# Designing a minibinder against a putative Se/S carrier protein-like domain

The target is a putative Se/S carrier protein-like domain-containing protein from Gammaproteobacteria.

Target sequence, possibly a single domain of the protein: MEEFLFLFHSTVGVVQTRKLLQASGVSFRVADIPRTLRGGCGLCIRLQCPPGTEQQWVLPGATQAIYRCEGEAFEQVAVYASSPG

Starting binder sequence: SNEEEDERFARKVIKKVLKEFEGRGVSEEKRKKIRRFARNFADEVIERGLEYTVEEAAEEAIEVLDDL

Predicted starting complex, target first:
């Protein structure tokens, strides 16, 4: 089990991703984005899952980035562009 | 006008979300975050044309903010 931090392009992304995690039973929480990271909507989701399984909660157009959490440090795992308008 | 209806939708969502948390004695700092999130979410629902009622949008926002 590792902790991952999801950033989102928008608040709809936070809402939609939380619904997926709630339905799956994964351990997660909503939190402020750590000051060392930059994000678009001000809230992030932190979740705990086996490494490699975190990608199943990526929503195209909604997920901005995924970081692996290691204490107070964050290792970027993935970055996603927003959908074209 | 459609702009007035959109603003009315956003105001109703924000009011409903804030009312939920004011009964719980949240800090002023958390109240500001709640208002900002609810406004941004309501505006995004409108901008993207998502099919939410005021009740549904408020409930979705409340669930996120309740975990904060």
């Amino acid at each position: 089990m590792e902790e991952f931090l999801f950033l989102f392009h928008s608040t709809v992304g936070v809402v939609q991703t939380r619904k997926l995690l709630q339905a799956s039973g994964v351990s997660f929480r909503v939190a402020d984005i750590p000051r060392t990271l930059r994000g678009g909507c001000g809230l992030c989701i932190r979740l705990q899952c086996p490494p490699g399984t975190e990608q199943q909660w990526v929503l195209p157009g909604a997920t901005q980035a995924i970081y692996r959490c290691e204490g107070e440090a964050f290792e970027q795992v993935a970055v996603y562009a927003s959908s074209p308008g | 006008s459609n702009e007035e209806e959109d603003e009315r939708f956003a105001r109703k969502v924000i009011k409903k979300v804030l009312k939920e948390f004011e009964g719980r004695g949240v800090s002023e700092e958390k109240r500001k975050k709640i208002r900002r999130f609810a406004r941004n979410f309501a505006d995004e629902v409108i901008e993207r044309g998502l099919e939410y009622t005021v009740e549904e949008a408020a409930e979705e926002a409340i669930e996120v903010l309740d975990d904060l």

Every structure and binding outcome here is a computed prediction, with no laboratory measurement behind it.

## The end of helix 3 and the tail

What does L68Q do at the binder's last residue? The variant is predicted to bind about as well as the starting design, which remains the reference, the best design so far. Binder L68 rests against target A31 and L43, whereas Q68 lies against target V30 and hydrogen-bonds to D32. Binder D67 also gains packing with target R18 and a backbone-to-backbone hydrogen bond with V30. The new contacts may offset the lost hydrophobic ones.

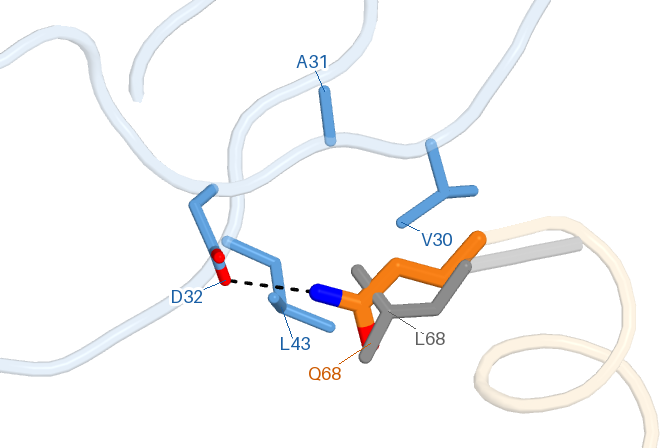
L68Q near target V30, A31, D32 and L43, with the old side chain in gray, the new one in orange and target residues in blue. In every panel, a dashed line is a polar contact in that particular model; the description keeps to bonds found in a majority of the models.

How does D67A fare in helix 3? It is predicted to be harmless, but brings no gain and is not kept. Alanine still touches target V30 but gives up the aspartate's salt bridge to target R18. Binder E63 also pairs with that arginine and now packs against it, which may explain why the second acid is dispensable.

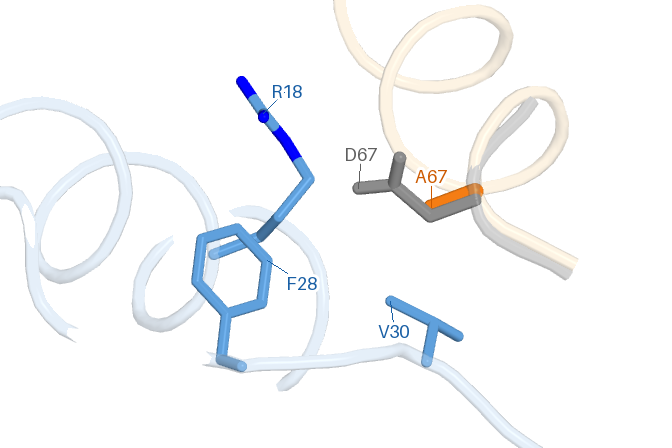
D67A beside target R18, F28 and V30.

What follows when V64E adds a charge to the same helix? The result is a predicted loss. Binder V64 nestles among target V14, V15, R18 and V30. Glutamate keeps the first three contacts and forms a salt bridge with R18, but loses V30.

Its neighbours shift too. Binder E60 gains a salt bridge to target R18, while binder E63 trades its salt bridge and backbone hydrogen bond there for packing. Binder F37 loses contact with target V15. The new ion pairs probably cannot repay the cost of placing a longer, charged side chain among valines.

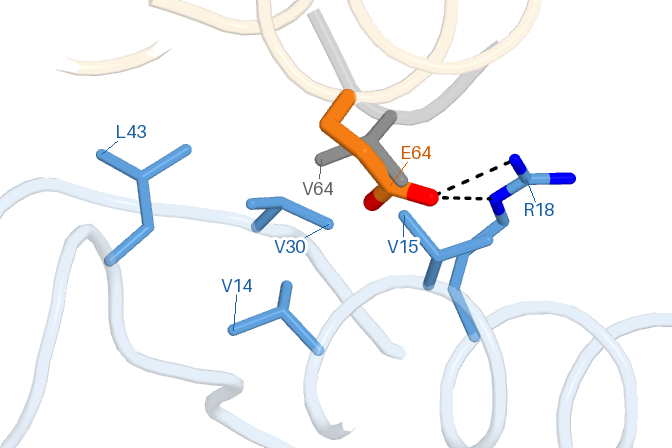
V64E among target V14, V15, R18, V30 and L43.

And if that position becomes leucine, in V64L? This variant is also predicted to bind more weakly, so valine stays. Leucine touches the same target residues, and the contacts alone do not explain the loss. Both replacements are longer than valine and lack its branch next to the backbone, which suggests that size and shape matter here.

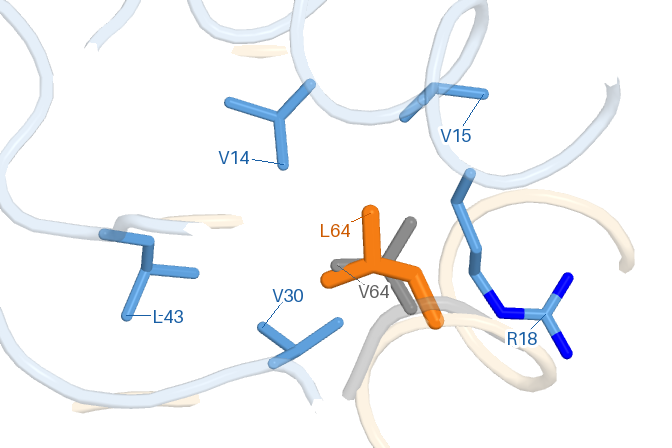
V64L among target V14, V15, R18, V30 and L43.

## The phenylalanines of helix 2

Does enlarging a ring with F41W make a difference? Predicted binding is about the same, and the reference keeps F41. Both rings lie against target T11, V12 and V15, although the variant lacks the backbone hydrogen bond between binder position 41 and target T11. This surface seems to have room for tryptophan without offering it any new partner.

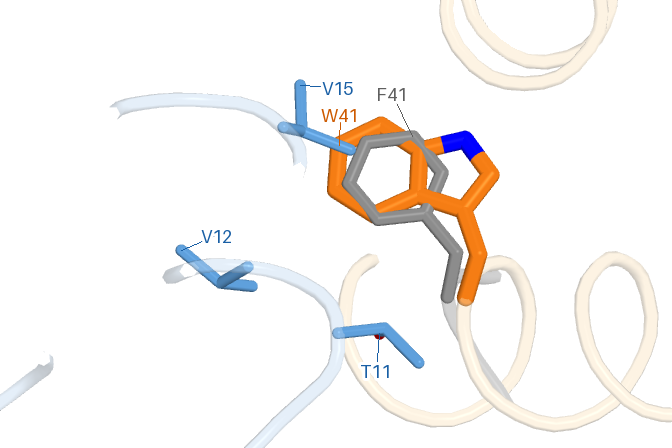
F41W against target T11, V12 and V15.

What happens when F37N replaces a ring with a small amide? By the model, this variant is less likely to bind, and it is discarded. Binder F37 spans target T11, V14, V15 and L43, while asparagine reaches only L43. Binder F41 and E44 each lose a hydrogen bond to target T11, and binder V64 loses touch with target V14. The ring appears both to cover a hydrophobic patch and to help seat its neighbours.

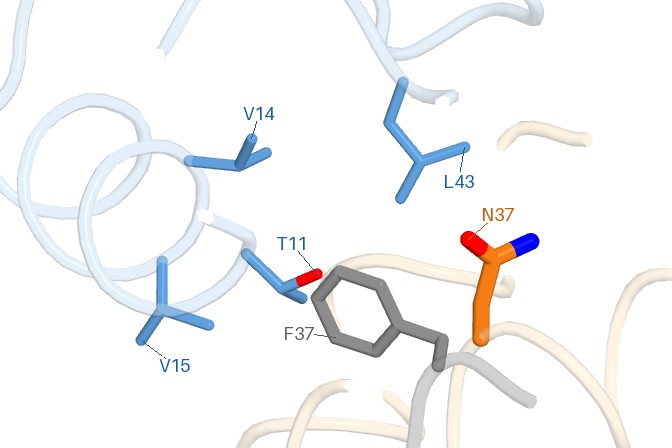
F37N with target T11, V14, V15 and L43.

## The lysines of helix 1

Does exchanging one positive side chain for another, in K15R, matter? The prediction hardly moves, and the reference stands. Neither lysine nor arginine at binder position 15 makes lasting contact with the target, so arginine's extra hydrogen-bonding capacity presumably goes unused in binding.

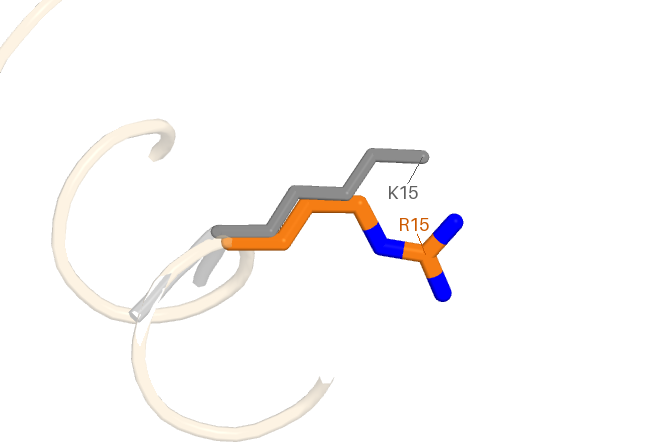
K15R on the binder, with no target residue near enough to draw.

What about reversing a charge with K12E? This substitution is predicted to be harmless and is likewise left behind. Binder position 12 has no stable target partner before or after. Elsewhere, binder E44 stops packing against target S10, at no evident cost.

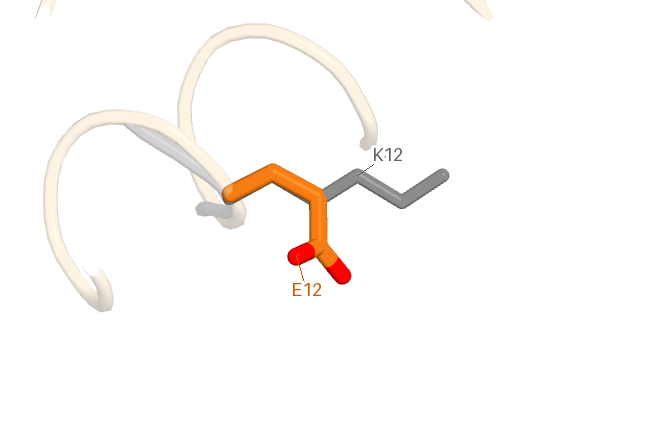
K12E on the binder, with no target residue within drawing range.

## The acids of helix 3 and the tail

How does shortening an acid with E60D turn out? It gives a predicted gain, and this variant becomes the reference. Like glutamate, aspartate at binder position 60 packs against target V15 and K19 and forms a salt bridge with K19. These unchanged partners do not account for the gain. One possibility is that the shorter side chain gives up less freedom of movement in making the same ion pair.

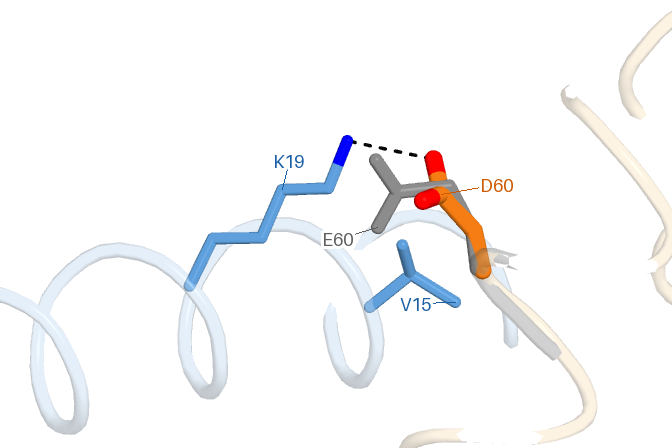
E60D beside target V15 and K19.

What does L68Q do with D60 in place? Once more, predicted binding is about level with the reference, and leucine is retained. Glutamine again exchanges contacts with target A31 and L43 for packing against V30 and a hydrogen bond to D32. The tail seems to have two comparable ways of meeting the target.

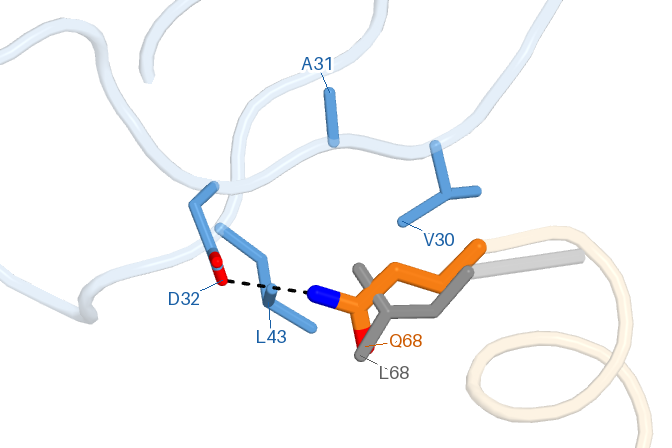
L68Q with target V30, A31, D32 and L43.

What comes of lengthening an acid with D67E? There is no clear predicted gain or loss, so D67 stays. Glutamate preserves the salt bridge to target R18 and the contact with V30, adding packing against R18 and a hydrogen bond to the V30 backbone. Meanwhile, binder V64 loses its contact with target R18, which may cancel any benefit.

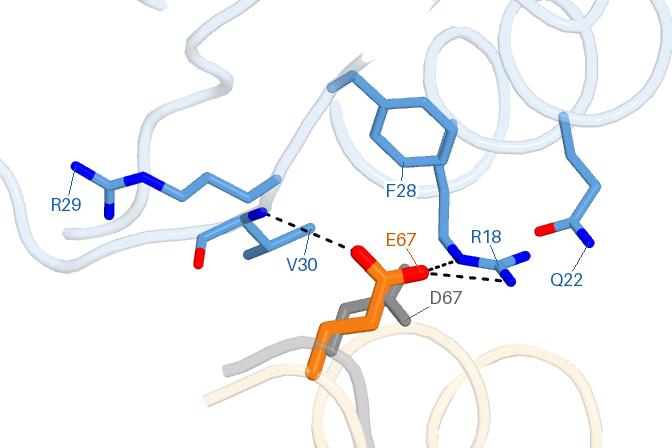
D67E near target R18, Q22, F28, R29 and V30.

## Along helices 2 and 3

How does the binder respond to F37E in helix 2? The substitution is predicted to be harmful and is dropped. In this reference, binder F37 touches target T11, V15 and L43, and glutamate retains only L43. Binder F41 and E44 again each lose a hydrogen bond to target T11, while binder D60 no longer packs against target K19. An amide and an acid thus give similar losses, pointing to the missing hydrophobic ring as the likely shared cause.

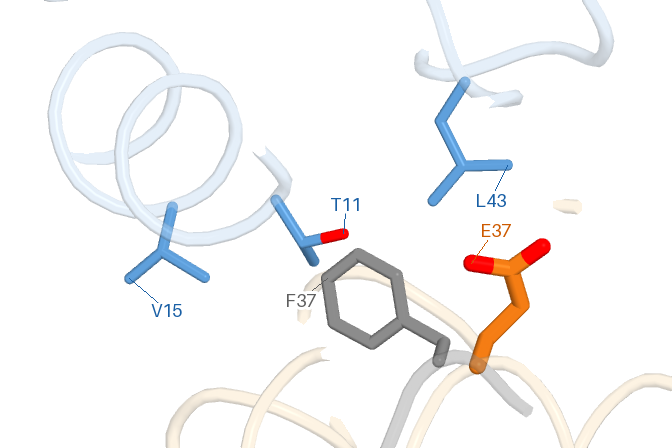
F37E with target T11, V15 and L43.

What is the effect of E44D, two turns further along? The variant is predicted to bind more tightly and becomes the reference, now carrying E44D+E60D. Binder E44 packs against target S10 and V12, and hydrogen-bonds to S10, T11 and the backbones of T11 and V12. Aspartate keeps only the hydrogen bonds to T11 and its backbone, and binder F37 loses contact with target V15.

This thinner set of contacts does not itself explain the gain. Target T11 lies at the start of a helix, where exposed backbone NH groups often suit a carboxylate, and a shorter acid may sit there with less strain.

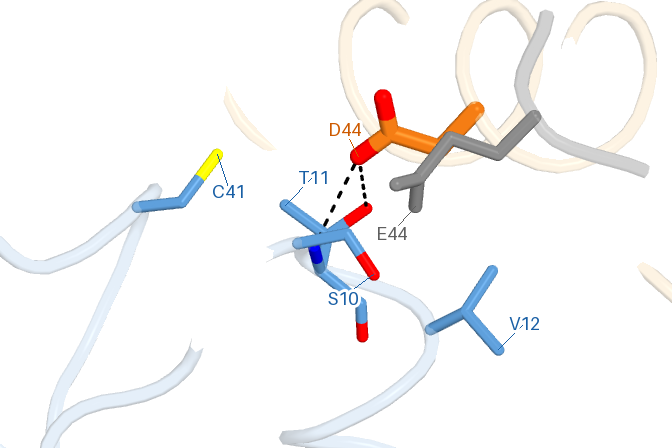
E44D beside target S10, T11, V12 and C41.

What if D67G removes a side chain from helix 3 altogether? By the model, binding is about as likely as before, and the reference is unchanged. Binder D67 forms a salt bridge with target R18 and lies against F28 and V30, whereas glycine only grazes V30. Together with the alanine and glutamate variants, this suggests that the side chain adds little. Glycine's tendency to loosen a helix may also matter less so near the chain's end.

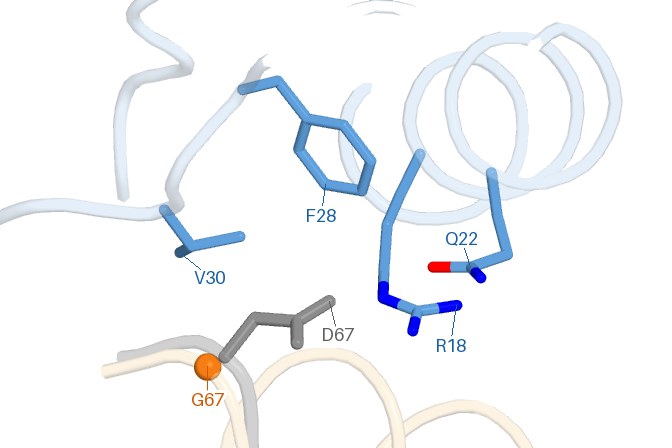
D67G near target R18, Q22, F28 and V30.

Does neutralizing an acid in helix 3 with E59Q shift the outcome? The substitution is predicted to be neutral and is not carried forward. Although it is next to binder D60 in sequence, position 59 holds no consistent contact with the target as either glutamate or glutamine.

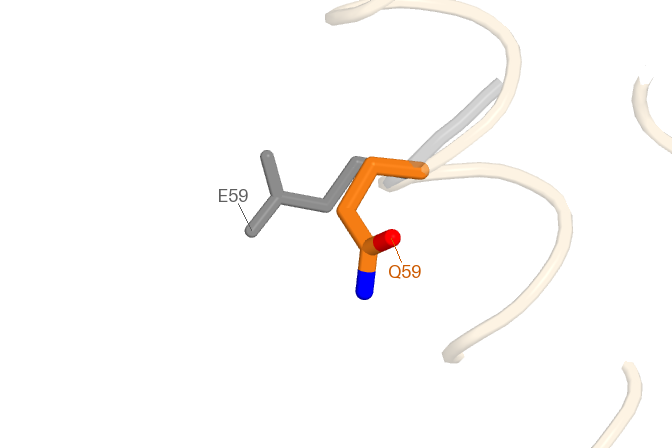
E59Q on the binder, with no target residue close enough to show.

What does adding a ring to helix 2 with K30F do? Predicted binding stays much the same, so the reference keeps its lysine. Neither side chain at binder position 30 settles against the target, and binder F37 loses its contact with target V14. An added hydrophobic group probably offers little without a target surface to cover.

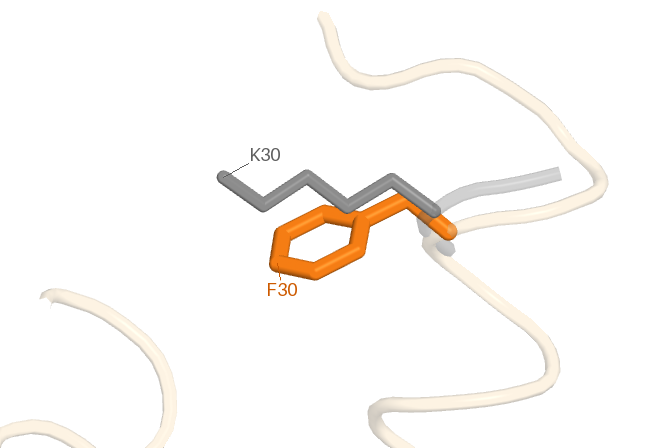
K30F on the binder, with no target residue near enough to appear.

## What this target wants from a binder

The best design overall carries E44D+E60D and is, by the model, far more likely to bind than the starting design. Its interface is predicted with confidence.

Final binder sequence: SNEEEDERFARKVIKKVLKEFEGRGVSEEKRKKIRRFARNFADDVIERGLEYTVEEAAEDAIEVLDDL

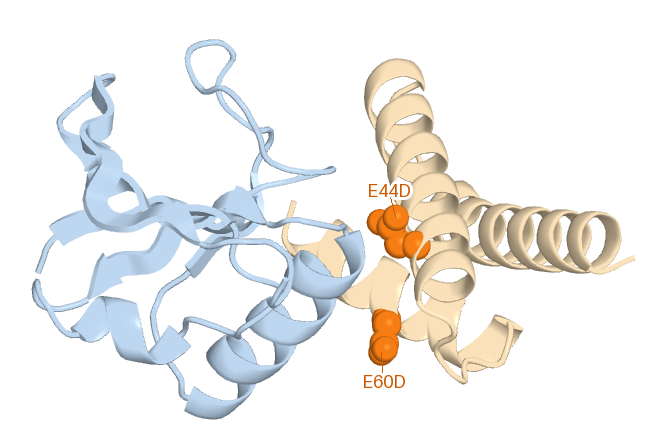
The whole final complex, with the target in pale blue, the binder in pale orange and the side chains changed by E44D+E60D as orange spheres.

The predictions favor a hydrophobic centre in which binder F37, F41 and V64 cover target T11, V12, V14, V15, V30 and L43. Among the residues tried, position 37 does best with phenylalanine and position 64 with compact valine, while position 41 accepts phenylalanine or tryptophan.

Beside that centre they favor short acids: binder D44 hydrogen-bonded to target T11, and binder D60 paired with target K19. In the final model, binder K33 and E63 also form salt bridges with target D32 and R18, respectively, and binder R48 and L50 touch target V12, though no variant tests these positions.

Binder positions 67 and 68 tolerate the substitutions tried, and those at 12, 15, 30 and 59, which lack stable target contacts, bring no predicted gain. The changes to avoid are a polar or acidic residue in place of binder F37 and a longer side chain, charged or hydrophobic, in place of binder V64.